# Varying a nanobody against a DjlA domain protein

The target was a co-chaperone DjlA N-terminal domain-containing protein from Cytophagales.

Target sequence: MNTNEEVNTLDQSTAEPADLYMGLGSVAYALAKVDGRIQLAEMQTVKELLASVPHGDLALYAFFLRENCGETVEEAYAFGMRRFSNNRKGLTEPLKKQFINILIQIAQAHDDTSRKEQELIKRFRRDLRRL

Starting nanobody sequence: DVQLVESGGGVVQPGGSLRLSCVASGYEGMEVMFGWYRQAPGKEREKVAHIDDLVPPDYADSAKGRFTISRDESKNTVYLQMNSLRPEDTAAYYCRALDFETFEQYWGQGTLVTVSS

The predicted pose of the binder on its target:
């Protein structure tokens, strides 16, 4: 018996909660939007980094949904934080750290991280600690 | 105090390979992203690669498929393996550490890579 067959028989409850990655996508949008316009090079970097995570398609979906709807930074951030708050059990300490690192890599991909981006990431780190 | 010391630069022919090393110290207790940057004469400094423990490495387009960033924590060393070198890779190469909490950047003094026939 190989591990692929056991993985294939498990239901969706053993997968990472997709909602966490929708939250990641929404917070990534807030970060990318915080300086105003989202630049083309920044969009390419977001696509590459978010595609590298589990449920990357959902993270990207959440990101572009916010862009298409014209959400504010605060609306997108709040949406993401609600996803995390509703899924605390799945949001382990290693996963929180990985999400923070993903945001830092996004902020570092196109230029030095702006002051607004730094403050948003510091806020995110603090808010994750309080969950 | 964070200190970064690069080595491994030199002169190679096009198509050649080099491995750069960055020995890091003074960052205990910090969460840090390491990276390699380069600056060619008359150009602005540009990202080559970033590495941390939890996210796959990120590469500039010019480096993808040819360069590999890696880290040996036991030696406190970050490497850049550069293959298929081209004349346009000629630059000073700098190691950088970014503090994840403060966003302070720490730089080495650089190592020179020259690719010429």

Nothing here was measured: every structure and every effect on binding is a computed prediction.

## Step 1: F100T

The F100T variant was predicted to bind more tightly than the starting nanobody. In the binder's CDR3 loop, Phe100 had rested against target Asn101 and Ile104, with a backbone hydrogen bond to Arg125. Threonine kept the last two contacts, while binder Leu54 took up packing against Asn101. Binder Glu31 and Phe103 lost their packing against target Lys97 and Ile104, respectively.

The contacts do not clearly explain the gain, though a small, partly polar side chain may have fitted more easily than a ring. F100T was kept in the parent sequence, the best design so far and the basis for the next mutation.

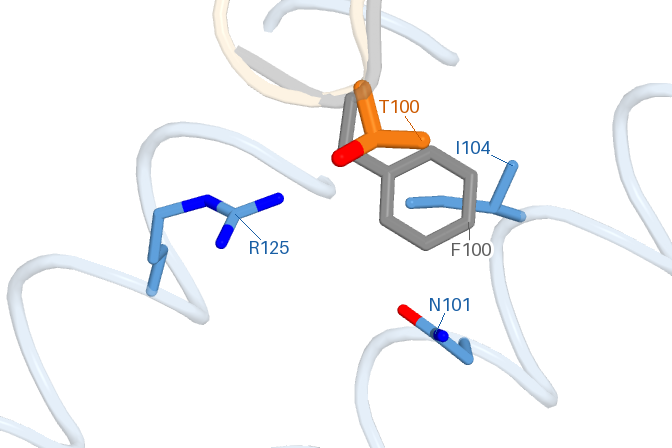
F100T beside target Asn101, Ile104 and Arg125, with the old side chain in gray, the new one in orange and target residues in blue. In every panel, a dashed line is a polar contact in that particular model; only those that persist from model to model count as bonds in the text.

## Step 2: D58T

For D58T, the computed consequence for complex formation was a gain. Asp58, in the binder's CDR2, had placed its negative charge near the like charge of target Glu48. The neutral threonine nestled against target Leu49 and Gln105 and hydrogen-bonded to the latter.

Elsewhere, hydrogen bonds from binder Lys47 to target Ala109 and from binder Pro56 to target Gln105 disappeared, while binder Asp52 and Phe103 gained packing against target Asn101 and Ile104, respectively. Replacing repulsion with a snug fit probably outweighed the losses. D58T joined the parent sequence.

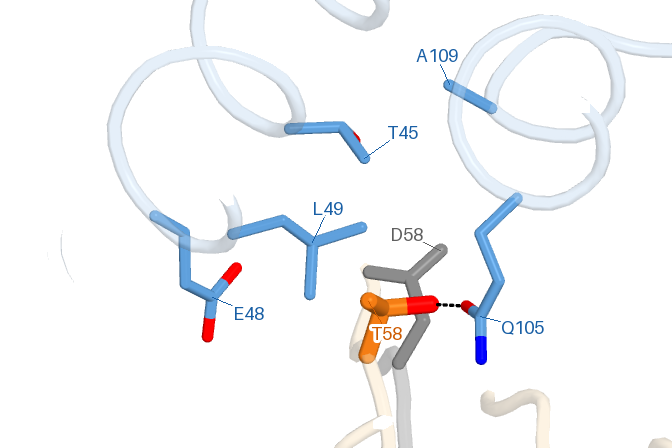
D58T with target Glu48, Leu49 and Gln105.

## Step 3: L98I

Our model estimated that L98I diminished binding. Leu98, in the binder's CDR3, had leaned on target Gln108, which isoleucine only grazed. The two side chains are the same size, but isoleucine branches closer to the backbone, so shape was the likely problem. The parent sequence kept leucine.

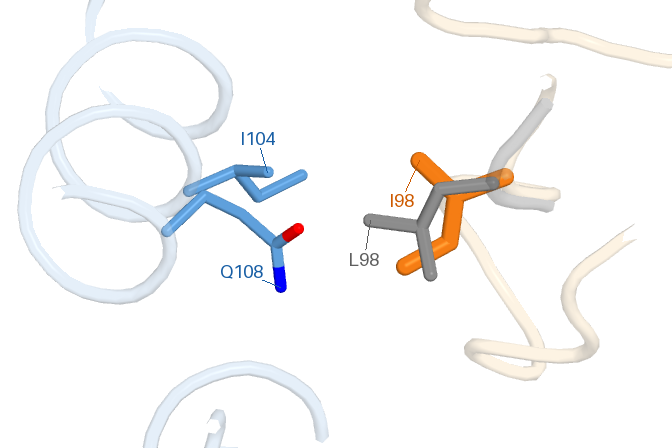
L98I near target Ile104 and Gln108.

## Step 4: E101Q

The E101Q variant was expected to bind about as tightly as the parent sequence. Glu101, in the binder's CDR3, made only glancing contact with target Lys122 and Arg125, and glutamine did the same. Neighboring binder Thr100 added a hydrogen bond to Arg125 without evident benefit. The negative charge seemed to matter little at this edge of the interface, and the mutation was not kept.

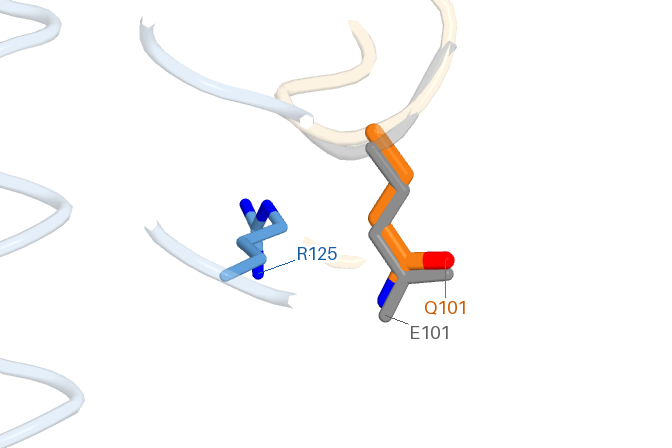
E101Q beside target Arg125.

## Step 5: F103T

F103T brought a large predicted loss in binding. The ring of Phe103, in the binder's CDR3, had lain against target Ile104, Thr113, Gln118, Ile121 and Lys122. Threonine made no lasting contact with the target, and a hydrogen bond between the binder's own Gln105 and target Asp112 also vanished.

Isoleucines and the carbon stretches of polar side chains can form a good bed for an aromatic ring, and threonine was probably too short to reach it. Phenylalanine stayed.

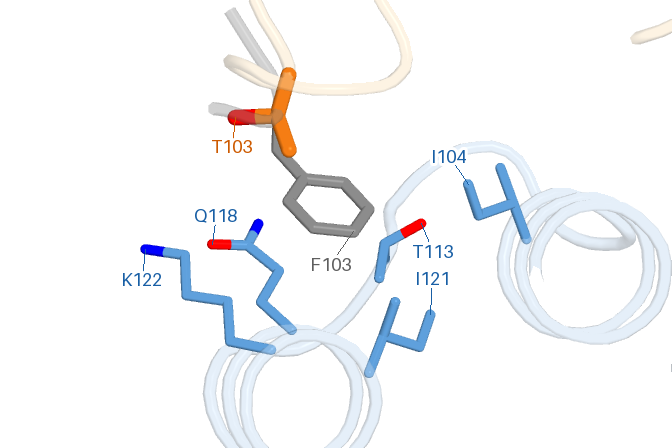
F103T among target Ile104, Thr113, Gln118, Ile121 and Lys122.

## Step 6: F103V

Our model estimated that F103V sharply reduced binding. Valine held none of the ring's contacts. Binder Val55 also slipped off target Gln105, although binder Glu31 regained its packing against target Lys97. Valine resembles threonine in shape but is wholly nonpolar, which suggests that hydrophobicity without reach was of little use here. The parent sequence was unchanged.

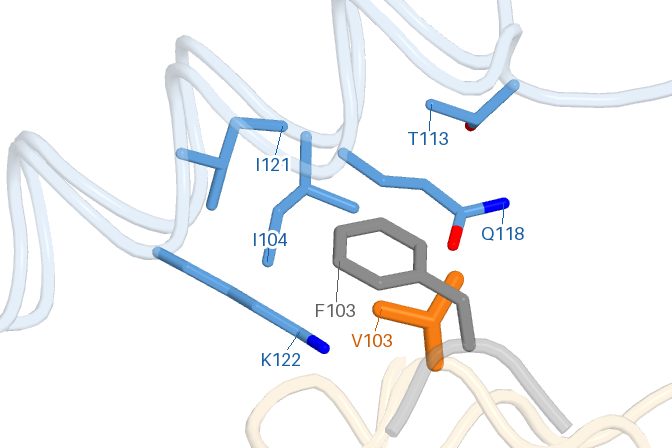
F103V facing target Ile104, Thr113, Gln118, Ile121 and Lys122.

## Step 7: F103M

The F103M variant was predicted to bind more weakly than the parent sequence. Methionine preserved the contacts with target Ile104, Thr113 and Gln118 but gave up Ile121 and Lys122. The penalty was milder than with threonine or valine, consistent with a long, flexible side chain covering part of the ring's footprint. It was not carried forward.

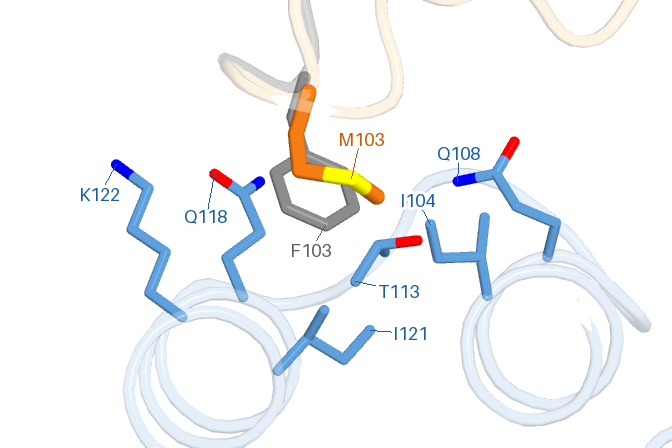
F103M with target Ile104, Gln108, Thr113, Gln118, Ile121 and Lys122.

## Step 8: M33Y

For M33Y, the modelled result was a large loss in binding. Met33, in the binder's CDR1, had sat against target Ile104 and Gln105. Tyrosine touched the same pair, while binder Thr58 lost its packing against target Gln105.

That small change hardly accounts for so large a drop. Possibly the rigid ring crowded a central spot where methionine could bend to fit. The parent sequence retained Met33.

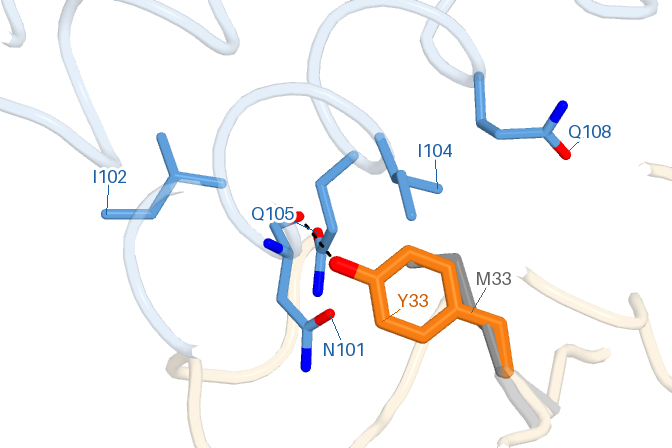
M33Y beside target Asn101, Ile104, Gln105 and Gln108.

## Step 9: F103E

Our model estimated that F103E greatly weakened binding. The variant could not be placed reliably on the target, so there were no new contacts to interpret. Glutamate removed the ring and would presumably have brought a charge up against target Ile104 and Ile121, where shedding its surrounding water would be costly. The mutation was dropped.

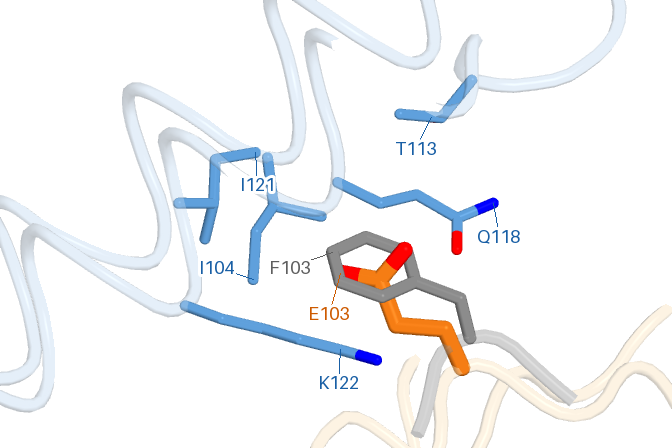
F103E laid onto the parent's pose, with target Ile104, Thr113, Gln118, Ile121 and Lys122.

## Step 10: L98V

The L98V variant was expected to bind far more weakly than the parent sequence. Valine still met target Gln108, as leucine had, though binder Thr58 no longer packed against target Gln105. The contacts leave the size of the loss unexplained. Valine shares isoleucine's early branch and is smaller too, so both shape and length may have counted. Leu98 remained.

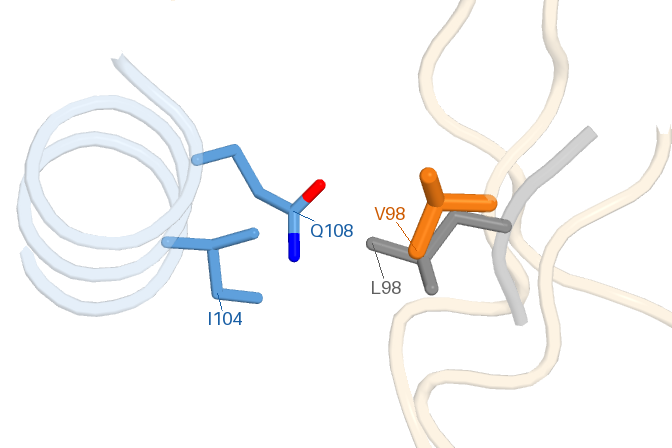
L98V near target Ile104 and Gln108.

## Step 11: T100E

T100E came out as a loss for predicted complex formation. Like threonine, glutamate touched target Ile104 and kept the backbone hydrogen bond to Arg125, so the contacts offered no clear cause. No salt bridge to that arginine appeared, and a charge beside a nonpolar residue may have carried a cost with no return. The parent sequence kept Thr100.

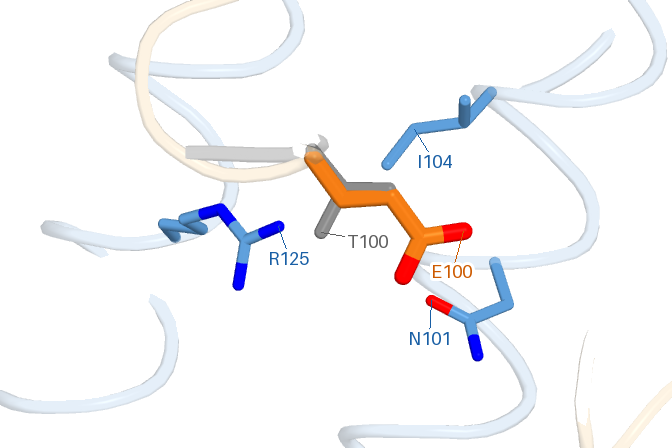
T100E with target Asn101, Ile104 and Arg125.

## Step 12: H50Q

Our model estimated that H50Q left binding essentially unchanged. His50, in the binder's CDR2, had rested on target Gln108. Glutamine did so too, adding packing and a hydrogen bond with target Gln105. Binder Met33 also reached target Asn101, and binder Tyr37 hydrogen-bonded to target Gln108.

The extra contacts brought no net benefit, perhaps because new hydrogen bonds largely replace ones made with water. Histidine was retained.

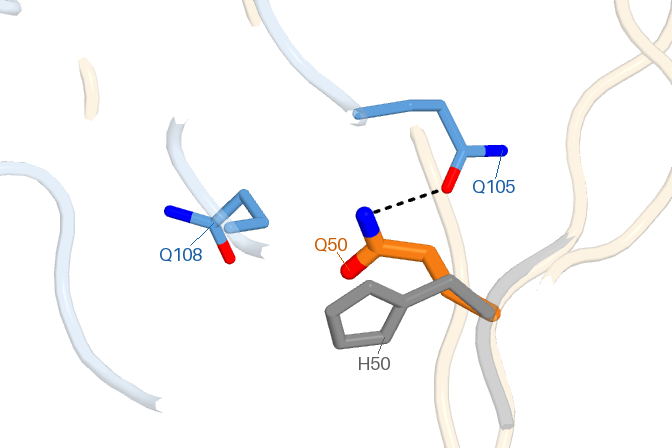
H50Q beside target Gln105 and Gln108.

## Step 13: D52I

The D52I variant was predicted to bind more tightly than the parent sequence. Asp52, in the binder's CDR2, had touched target Asn101 and hydrogen-bonded to both it and Gln105. Isoleucine exchanged those bonds for packing across target Asn101, Ile104 and Gln105.

Nearby, binder Met33 reached target Gln108, binder His50 bonded to that residue's backbone, and binder Asp53 formed a salt bridge with target Lys97. Binder Val55 and Phe103 lost contact with target Gln105 and Ile104, respectively. A nonpolar side chain was probably cheaper to bury against this helix than a charged one, even one with hydrogen-bond partners. D52I entered the parent sequence.

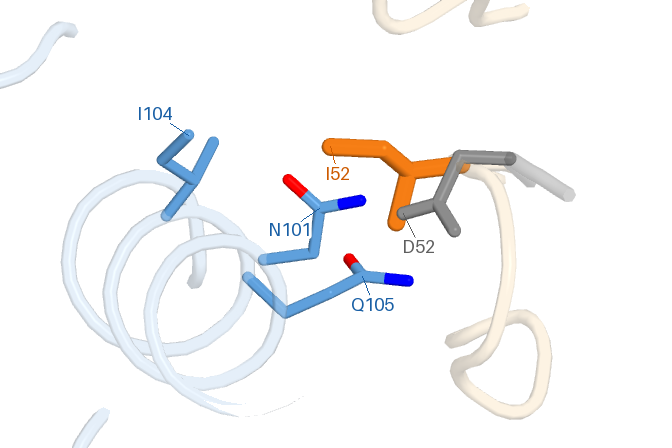
D52I against target Asn101, Ile104 and Gln105.

## Step 14: L54F

L54F made no appreciable difference to computed binding. At this binder CDR2 position, both residues lay against target Lys97 and Gln98 and made a backbone hydrogen bond to Gln98. The recently gained His50 hydrogen bond and Asp53 salt bridge were lost. The site seemed to accept a larger side chain without rewarding it, and leucine stayed.

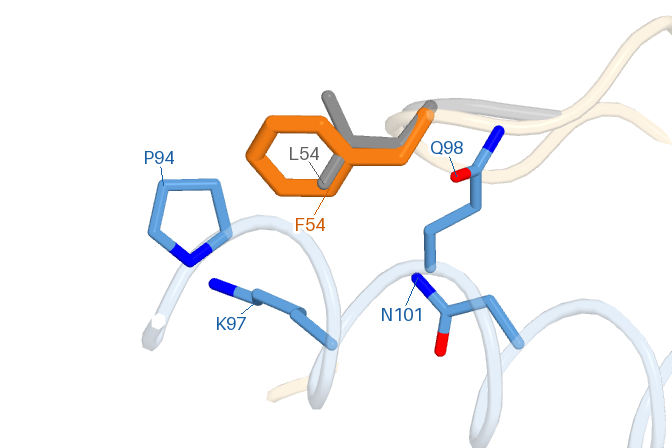
L54F with target Pro94, Lys97, Gln98 and Asn101.

## Step 15: D53R

Our model estimated that D53R left binding about the same. Reversing this charge in the binder's CDR2 broke the salt bridge with target Lys97 but preserved a backbone hydrogen bond to target Asn101. Binder His50 lost its bond to target Gln108 and binder Glu101 its salt bridge to target Arg129, while binder Phe103 returned to target Ile104. Those salt bridges may have been worth little, or the regained packing may have offset them. The mutation was not adopted.

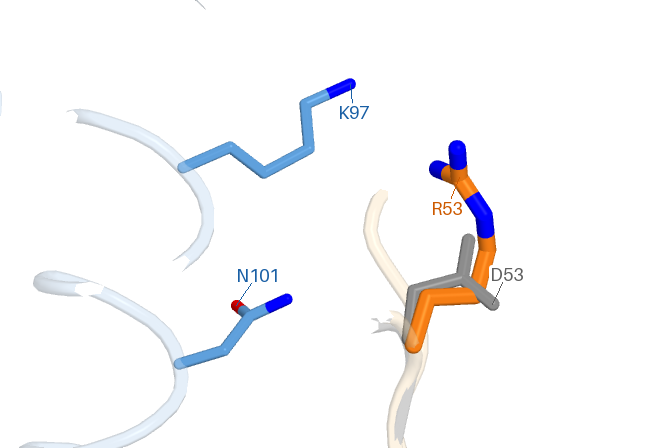
D53R beside target Lys97 and Asn101.

## The best design and what this target wants

The top-ranked variant was F100T+D58T+D52I, predicted to bind far better than the starting nanobody and with a confidently modelled interface.

Final sequence: DVQLVESGGGVVQPGGSLRLSCVASGYEGMEVMFGWYRQAPGKEREKVAHIIDLVPPTYADSAKGRFTISRDESKNTVYLQMNSLRPEDTAAYYCRALDTETFEQYWGQGTLVTVSS

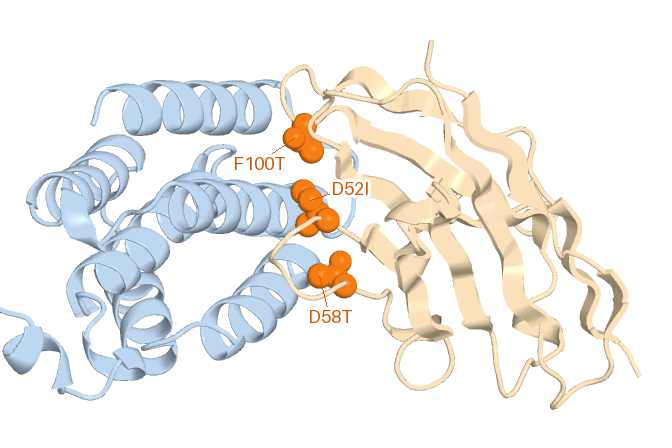
The final complex, with the target in pale blue, the binder in pale orange and the side chains of F100T+D58T+D52I as orange spheres.

The predictions favored a binder that covered the target helix bearing Asn101, Ile104, Gln105 and Gln108 with well-fitted, uncharged side chains. On the binder, that meant flexible Met33, nonpolar Ile52, Leu98 with its more distant branch, and compact threonines at 58 and 100. The large ring of binder Phe103 covered the adjoining target patch of Thr113, Gln118, Ile121 and Lys122, and no tested replacement matched it.

Salt bridges lined the site, including binder Glu31 to target Lys97 and binder Lys64 to target Glu48, though neither binder residue was varied. Binder positions 50, 53, 54 and 101 each tolerated the one substitution tried.

The predictions argued against acidic residues at binder positions 52, 58, 100 and 103, against tyrosine at 33 or phenylalanine at 100, against isoleucine or valine at 98, and against shrinking the side chain at 103.